# Substitutions in a minibinder designed against a YlbF family regulator

The target was a YlbF family regulator.

Target sequence: MIVTEHLFAIEDQTECLISALLESDAVQNYKETKKAMYASAEVAQLQKAFLEAKSAFERVEAYGIHAPDFREKQRALRKAKRALDLNEIVANYRFAETNVQTLLDTIGLKIAQLISEDIKVDAGNPFFERGKKHSGCGGSCHAS

Starting binder sequence: MSEEEKLEEKIAETLEKLIELASGSKKKTAIRILAMLFRFLSKYGSPSYSDRYRKLIKEFENQ

Folding the sequences together gives this model.
């Protein structure tokens, strides 16, 4: 049936999109920063200190302000969290993760619109962009 | 033109072609596309990203 060939074409094009994503700076930077984070002994020590402070605070949290050392444990947790978050390797990973997440969210939204969209093609209209032929911009008008 | 701008154009072009091919497709086809994307990219994501993937699939299955 022609439906089977259409499905294969859709799946093939989806693989093309995945390949383009893999080659993107966003995904490559995510892979590199993730690798750097998990290879860092400094980050591992900061993560351990954070998890220990979190566990210590959770044990007193149920008792609230009446618990001995509640404010001390809370302050220690905030300090450990801040030290981890301010680490350059962790910060690089978080920026890279956010970039990939934003890219995937944008793509996912456009695909989800296929399910509920009638013929409202106005947002990001490819016909409008395709219909414009520039002469003086050197191609950058199409890139934006 | 920077190399970053060329890569962004490639992603946009491949996505636009996919949307054209899949236009008017059944809900199950869109779910399959989303599953292919998220299954592939989940190995690069964080735990919060994996939870988003699970929520999206569950939401579509319940409709």
């Amino acid at each position: 049936m022609i439906v089977t060939e259409h499905l294969f074409a859709i799946e093939d094009q989806t693989e093309c999109l995945i390949s383009a994503l893999l080659e993107s700076d966003a995904v490559q930077n995510y892979k590199e920063t993730k690798k750097a984070m998990y290879a860092s002994a400094e980050v591992a020590q900061l993560q351990k200190a954070f998890l220990e402070a979190k566990s210590a605070f959770e044990r007193v949290e149920a008792y609230g302000i009446h618990a001995p050392d509640f404010r001390e444990k809370q302050r220690a947790l905030r300090k450990a969290k801040r030290a981890l978050d301010l680490n350059e390797i962790v910060a690089n990973y978080r920026f890279a993760e956010t970039n990939v997440q934003t890219l995937l969210d944008t793509i996912g939204l456009k695909i989800a619109q296929l399910i509920s969209e009638d013929i409202k093609v106005d947002a990001g209209n490819p016909f409008f962009e395709r219909g414009k032929k520039h002469s003086g911009c050197g191609g950058s008008c199409h890139a934006s | 033109m920077s190399e970053e701008e060329k890569l962004e154009e490639k992603i946009a072009e491949t996505l636009e072609k996919l949307i054209e091919l899949a236009s008017g497709s059944k809900k199950k086809t869109a779910i399959r596309i989303l599953a292919m994307l998220f299954r592939f990219l989940s190995k690069y994501g964080s735990p919060s990203y994996s939870d988003r993937y699970r929520k999206l699939i569950k939401e579509f299955e319940n409709q």

All structures and outcomes were computed, with the effect of each substitution inferred from a predicted complex rather than measured.

1. Arg32Tyr + Ile33Leu came out far behind the starting design, the initial reference, in the prediction. In the binder's second helix, Arg32 had formed a salt bridge with target Glu11, and Ile33 had rested against target Ile10 and Ile111. The variant could not be placed reliably. Losing the charge pair or reshaping the hydrophobic contact could each have been responsible.

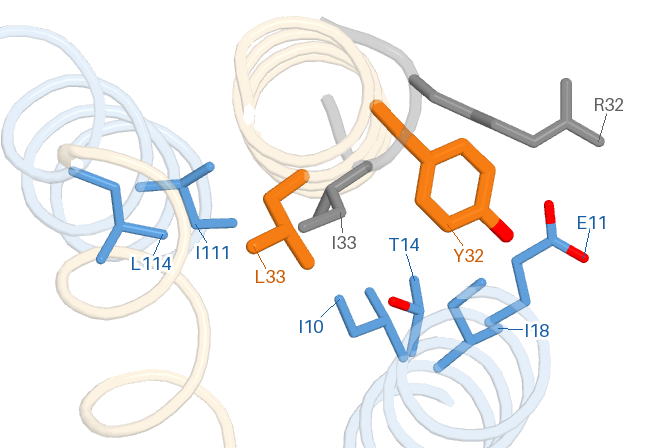
Arg32Tyr + Ile33Leu overlaid on the reference pose near target Ile10, Glu11 and Ile111, with old side chains gray, new ones orange and target residues blue. Throughout, dashed lines are the polar contacts of just the one model drawn; the text follows the consensus of the predictions, so the two can differ.

2. Gly45Val + Glu59Gln raised predicted affinity and became the reference. Gly45, in the second helix, had grazed target Tyr30; valine also reached target Leu104, and binder Tyr49 gained contact with target Gln101. Position 59 made no consistent contact in either form. The added nonpolar bulk may have helped, but neither substitution was tested alone.

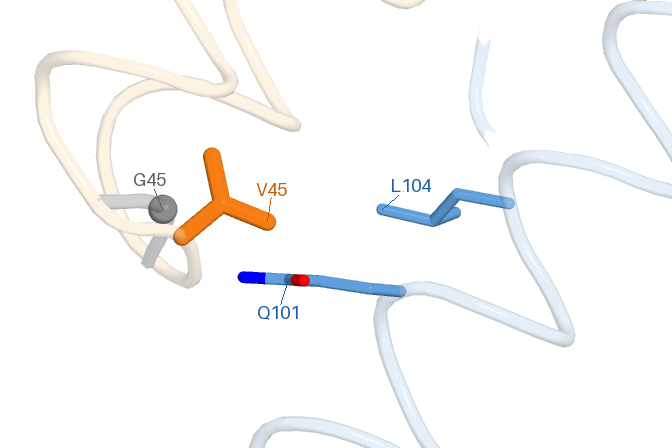
Gly45Val near target Gln101 and Leu104, with the old binder overlaid on the new pose.

3. Ser25Asn lowered predicted affinity. This loop serine had lightly touched target His6 and Ile10, whereas asparagine made no lasting contact. The salt bridge from binder Lys10 to target Glu23 and the backbone hydrogen bond between binder Thr14 and target Gln13 also disappeared, suggesting that the larger loop residue unsettled the first helix.

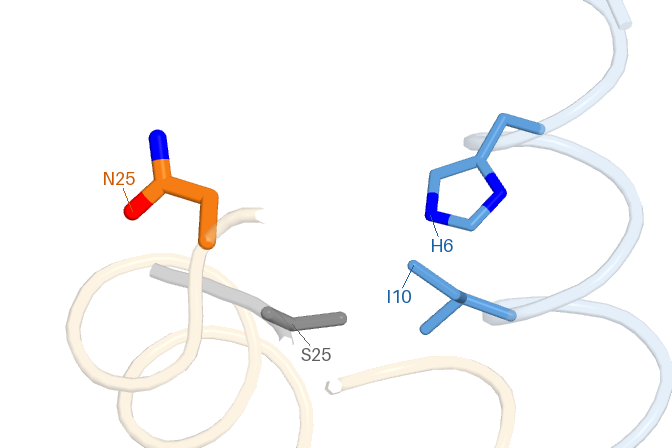
Ser25Asn near target His6 and Ile10.

4. Predicted affinity fell sharply with Leu7Gly + Glu8Gly + Leu21Phe + Tyr49Lys. Binder Glu8 had hydrogen-bonded to the backbone of target Ala26, binder Leu21 had met target His6 and Gln13, and Tyr49 had engaged target Gln101 and Asp105. No dependable arrangement emerged. Adjacent glycines may have destabilized the first helix, although the cause was not isolated.

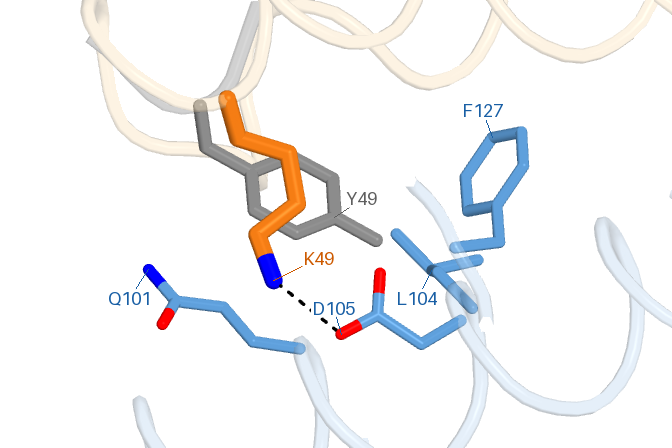
Tyr49Lys near target Gln101, Leu104 and Asp105.

5. Lys17Thr + Tyr44Lys + Ser46Gly + Tyr49Arg also fell far behind in the prediction. The substitutions replaced side chains that had touched target Gln13, Leu22, Glu97 and the Gln101/Asp105 pair, respectively. Arginine could in principle have paired with Asp105, but the modelled complex was too uncertain to show this or to identify the damaging change.

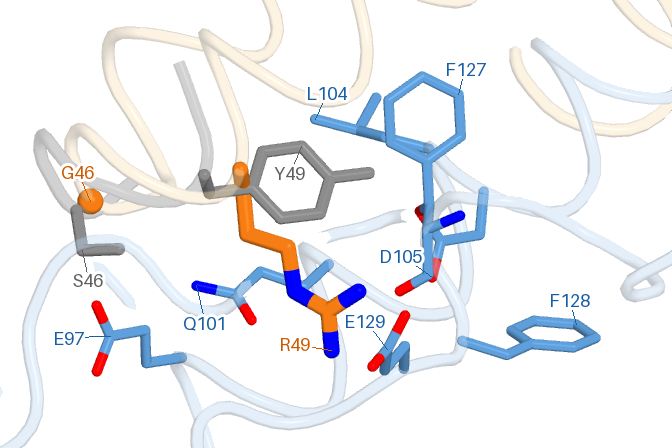
Tyr49Arg + Ser46Gly overlaid on the reference pose near target Glu97, Gln101 and Asp105.

6. Glu5His + Lys17Thr + Leu18Asn + Tyr53Met gave lower predicted affinity. The binder shifted, and Asn18 touched target Ile10 and hydrogen-bonded to target Thr14, where leucine had lain against target Gln13. Thr17 only brushed Gln13, Met53 had a weaker contact with target Phe127, and position 5 stayed off the interface. The new hydrogen bond apparently did not offset the losses, which included the salt bridge to target Glu23.

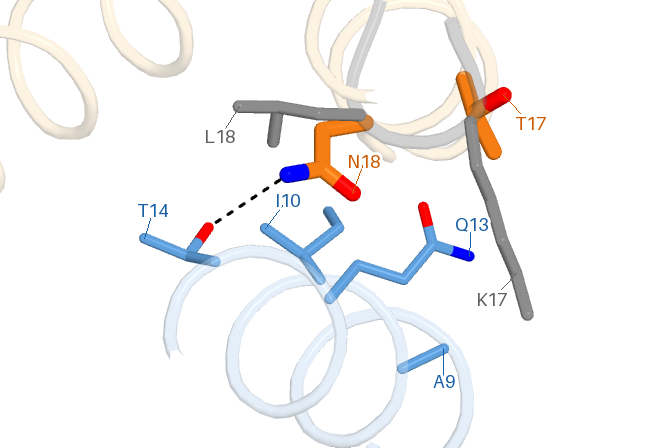
Leu18Asn + Lys17Thr near target Ile10, Gln13 and Thr14, with the old binder overlaid on the new pose.

7. With Ile33Asp + Leu56Ile, predicted affinity was much lower. Ile33 had sat between target Ile10 and Ile111, and Leu56, in the third helix, against target Pro126 and Phe127. The binder's position became uncertain. Burying a carboxylate among isoleucines was a plausible cause, though the change at position 56 may have contributed.

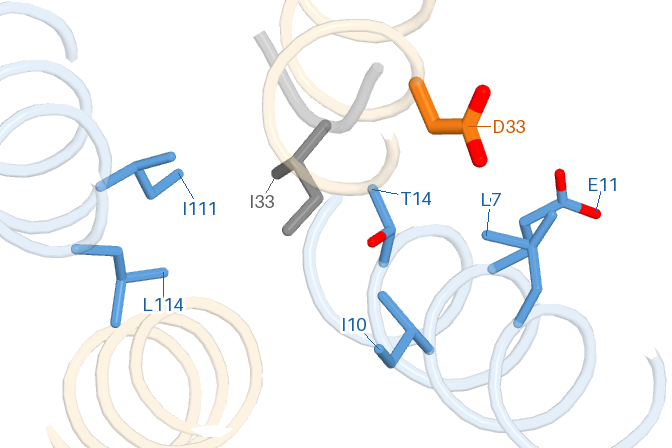
Ile33Asp overlaid on the reference pose near target Ile10, Thr14 and Ile111.

8. Leu18Ser alone caused a large drop in predicted affinity. Serine touched target Ile10 instead of Gln13, the binder moved, and its first helix lost the salt bridge to target Glu23 and the backbone hydrogen bond with Gln13. Much the same had happened in the Asn18 design, suggesting that leucine's nonpolar bulk kept this helix seated.

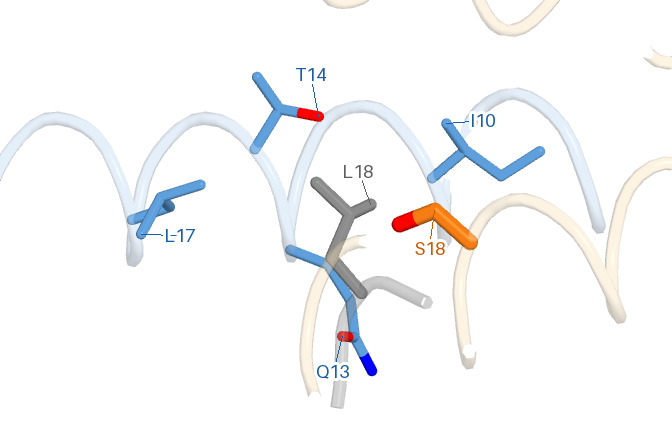
Leu18Ser near target Ile10, Gln13, Thr14 and Leu17.

9. Tyr49Ser left predicted affinity about the same, and the reference was retained. Tyrosine, in the third helix, had made hydrogen bonds and close contacts with target Gln101 and Asp105; serine merely skimmed Gln101. Binder Ser46 gained contact with target Glu97, perhaps compensating. Despite its extensive contacts, the tyrosine appeared dispensable.

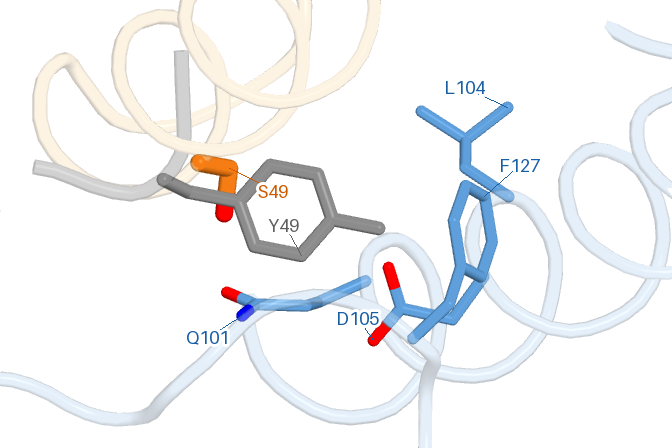
Tyr49Ser near target Gln101, Leu104 and Asp105.

10. Lys17Leu put the design far behind in the prediction. Lysine, in the first helix, had lain against target Gln13, and with leucine no credible complex was obtained. A purely hydrophobic side chain may have suited this polar neighbor poorly, but that contact hardly explained so large an effect.

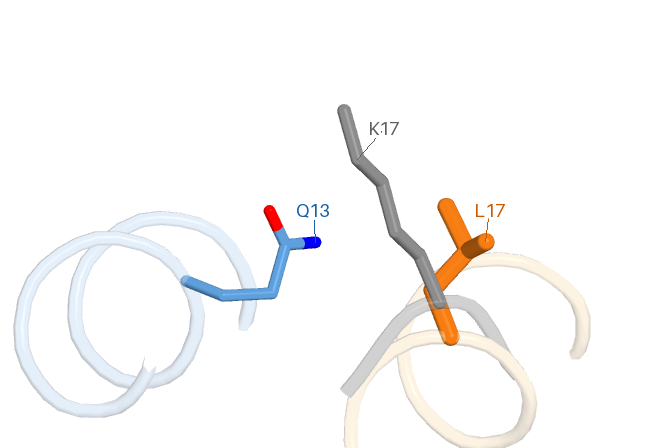
Lys17Leu overlaid on the reference pose beside target Gln13.

11. Lys17His came out roughly level in the prediction and was not adopted. Histidine preserved the contact with target Gln13. Set beside the leucine and threonine designs, this suggested that a fairly large polar side chain sufficed, without a fixed positive charge.

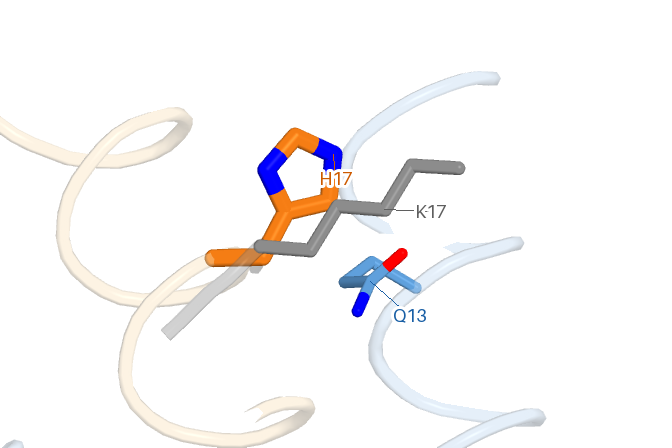
Lys17His beside target Gln13.

12. Lys27Leu + Ala30Val + Leu41Lys + Tyr53Arg greatly reduced predicted affinity. Binder Lys27 and Ala30 had contacted target Ile115, while Leu41 and Tyr53 had met target Leu104 and Phe127, respectively. The variant found no well-defined position. Introducing positive charges against this nonpolar surface may have been costly, but the individual effects were unresolved.

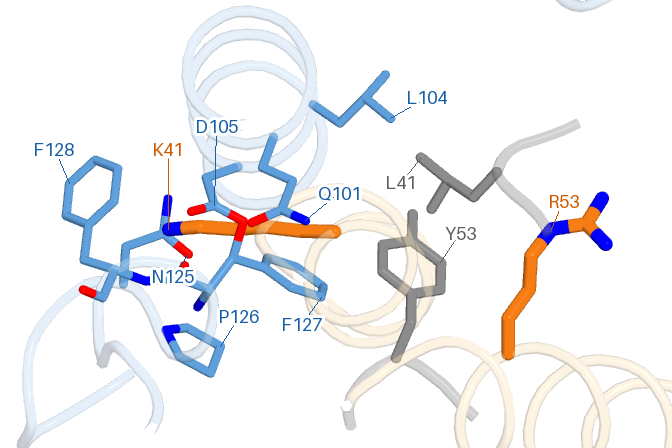
Tyr53Arg + Leu41Lys overlaid on the reference pose near target Leu104, Asp105 and Phe127.

13. Phe60Val came out ahead in the prediction and was carried into the new reference. Valine kept the contacts with target Ala112 and Ile115, while binder Leu34 and Leu56 now reached target Gly108 and binder Gln59 reached target Ile119. The smaller hydrophobic side chain probably allowed the second and third helices to settle closer to the target.

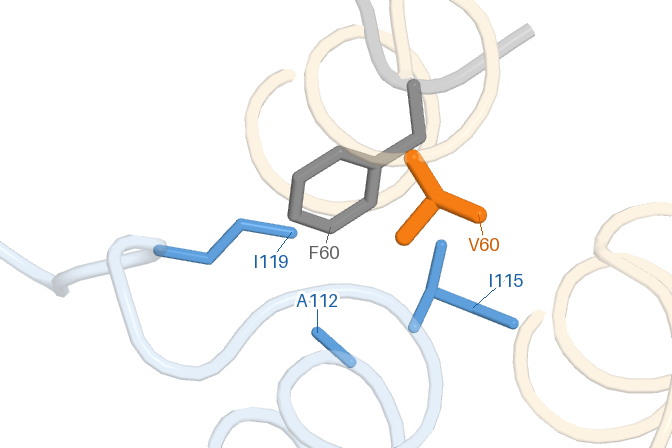
Phe60Val near target Ala112, Ile115 and Ile119.

14. Leu7Met + Thr14Glu + Lys26Ser + Tyr53Ile made little difference to predicted affinity and was set aside. Binder Glu14 kept the backbone hydrogen bond with target Gln13 and added another to that residue, and Met7 grazed target Asp25. Conversely, Ile53 lost tyrosine's hydrogen bonds to the backbone of target Leu104 and Gly108, and Ser26 lost a faint contact with target Ile115. Gains and losses may have cancelled.

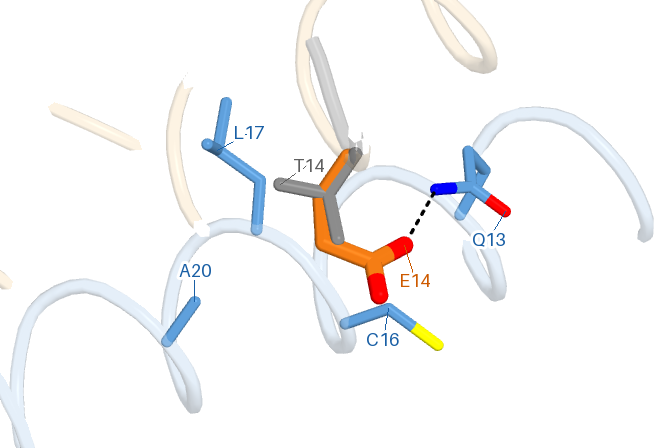
Thr14Glu near target Gln13, Cys16 and Leu17.

15. Predicted affinity was far lower for Ser23Gly + Gln63Glu. The binder's terminal glutamine had touched target Ile115 and Ser116; glutamate hydrogen-bonded to Ser116 but brought a negative charge close to target Asp118. Gly23 gave up a slight loop contact with target Leu114, and several first-helix contacts were lost. Charge repulsion, a looser loop or both could have accounted for the decline.

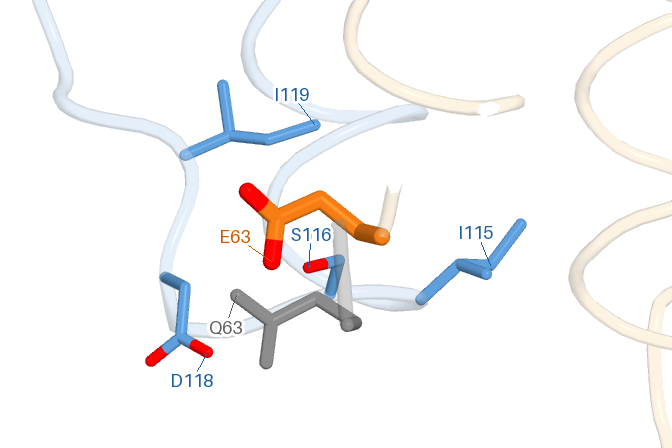
Gln63Glu near target Ile115, Ser116, Asp118 and Ile119.

16. Lys10Arg + Ile19Leu + Leu41Ala + Tyr44Asn gave higher predicted affinity and replaced the reference. Binder Lys10 no longer held a consistent contact in the preceding reference, whereas arginine lay against target Ala20 and restored the salt bridge to Glu23. Asn44 exchanged tyrosine's contact with target Leu22 for a hydrogen bond to target Lys31. Leu19 retained the contacts with target Lys110, Ile111 and Leu114, and Ala41 drew back from target Leu104. The new polar pairings offered a plausible explanation, but no substitution could be credited individually.

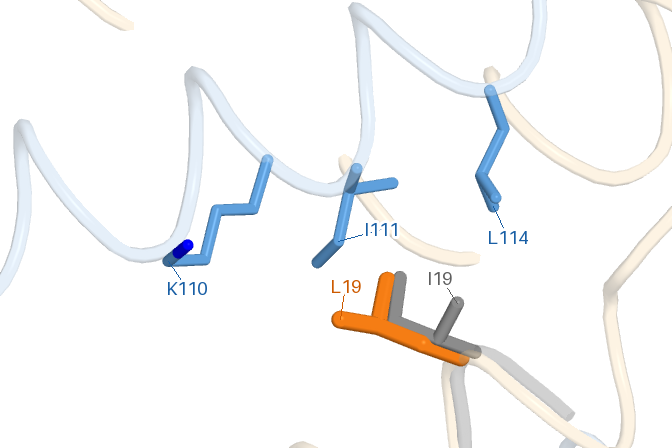
Ile19Leu near target Lys110, Ile111 and Leu114.

17. Ala30Tyr left predicted affinity essentially unchanged and was not kept. Alanine, in the second helix, had touched target Ile115, and tyrosine extended the contact to Leu114. The site evidently had room for a ring, but the additional contact brought no clear benefit.

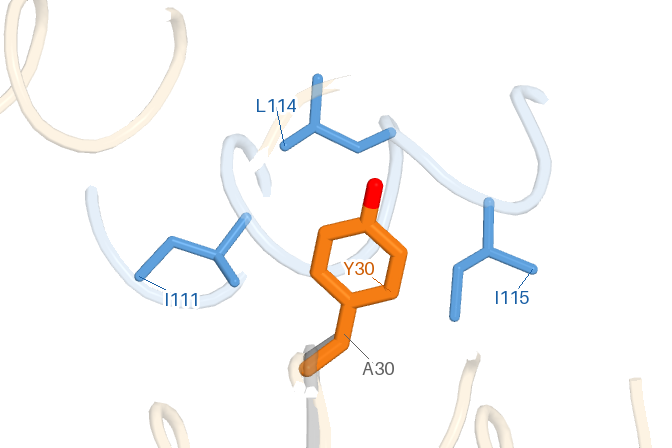
Ala30Tyr near target Ile111, Leu114 and Ile115.

18. Leu21Glu + Ser25Tyr finished far behind the reference in the prediction. Binder Glu21 kept the backbone hydrogen bond with target His6 but lost leucine's contact with target Gln13. Tyr25 lay against His6, where serine had brushed target Ile10 and Ile115. The binder shifted and lost contacts as distant as its C-terminus. As with Asn25, loop bulk may have been unfavorable, although the new charge could also have mattered.

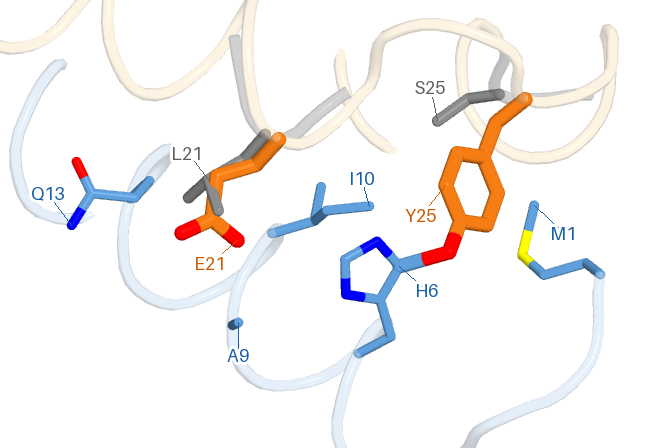
Leu21Glu + Ser25Tyr near target His6, Ile10 and Gln13.

19. Leu34Val + Arg52Tyr lowered predicted affinity. The shorter Val34 kept contact with target Ile111 but no longer reached Gly108. Tyr52 touched target Val121 and hydrogen-bonded to Asp105 in place of arginine's salt bridge, while binder Tyr49 and Tyr53 lost hydrogen bonds to target Asp105 and Gly108, respectively. Either the reduced packing or the missing charge pair could have been responsible.

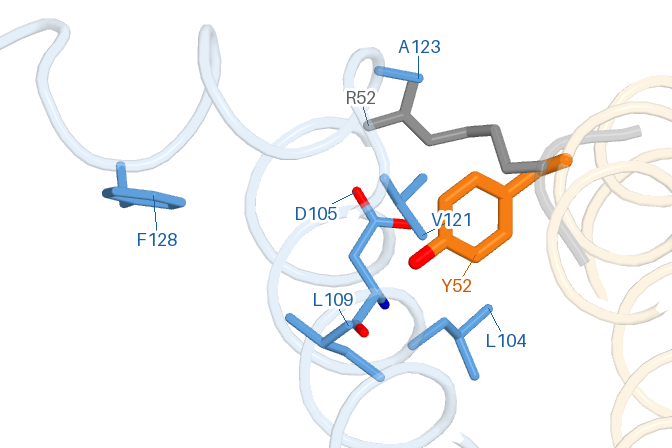
Arg52Tyr near target Leu104, Asp105 and Val121.

Design 16 was the best overall, with a confidently modelled interface and much higher predicted affinity than the starting binder. It carried Lys10Arg + Ile19Leu + Leu41Ala + Tyr44Asn + Gly45Val + Glu59Gln + Phe60Val.

Final binder sequence: MSEEEKLEERIAETLEKLLELASGSKKKTAIRILAMLFRFASKNVSPSYSDRYRKLIKQVENQ

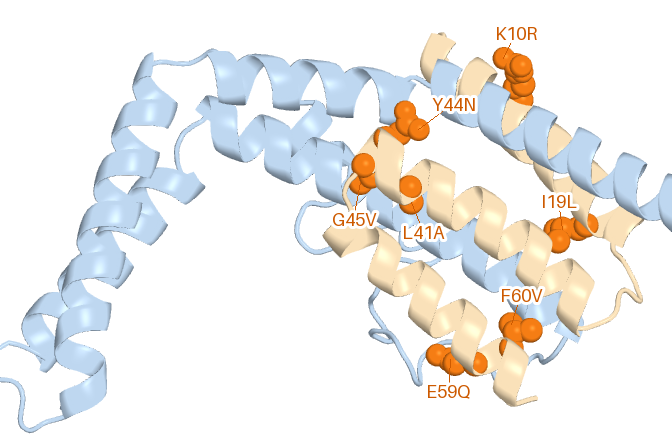
The final complex, with the target pale blue, the binder pale orange and side chains differing from the start shown as orange spheres.

Overall, the predictions favored a hydrophobic binder face against two helical stretches of the target. Binder Ile11, Leu15, Leu18 and Phe40 covered the stretch from target Gln13 to Leu22, while binder Leu19, Ile33, Leu34 and Val60 covered target Gly108 to Ile115. Single substitutions gave the clearest preferences: leucine over serine at binder position 18, valine over phenylalanine at 60, serine over asparagine at 25, and lysine or histidine over leucine at 17. Positions 30 and 49 tolerated large changes in size.

Around this core, the favored design paired binder Arg10, Arg32 and Arg52 with target Glu23, Glu11 and Asp105, and binder Asn44 with target Lys31, although these pairings were never tested singly. With the same caution, the predictions argued against charges at binder positions 21, 33, 41 and 53, an acidic residue near target Asp118, and added glycines in the first helix or the loop following it.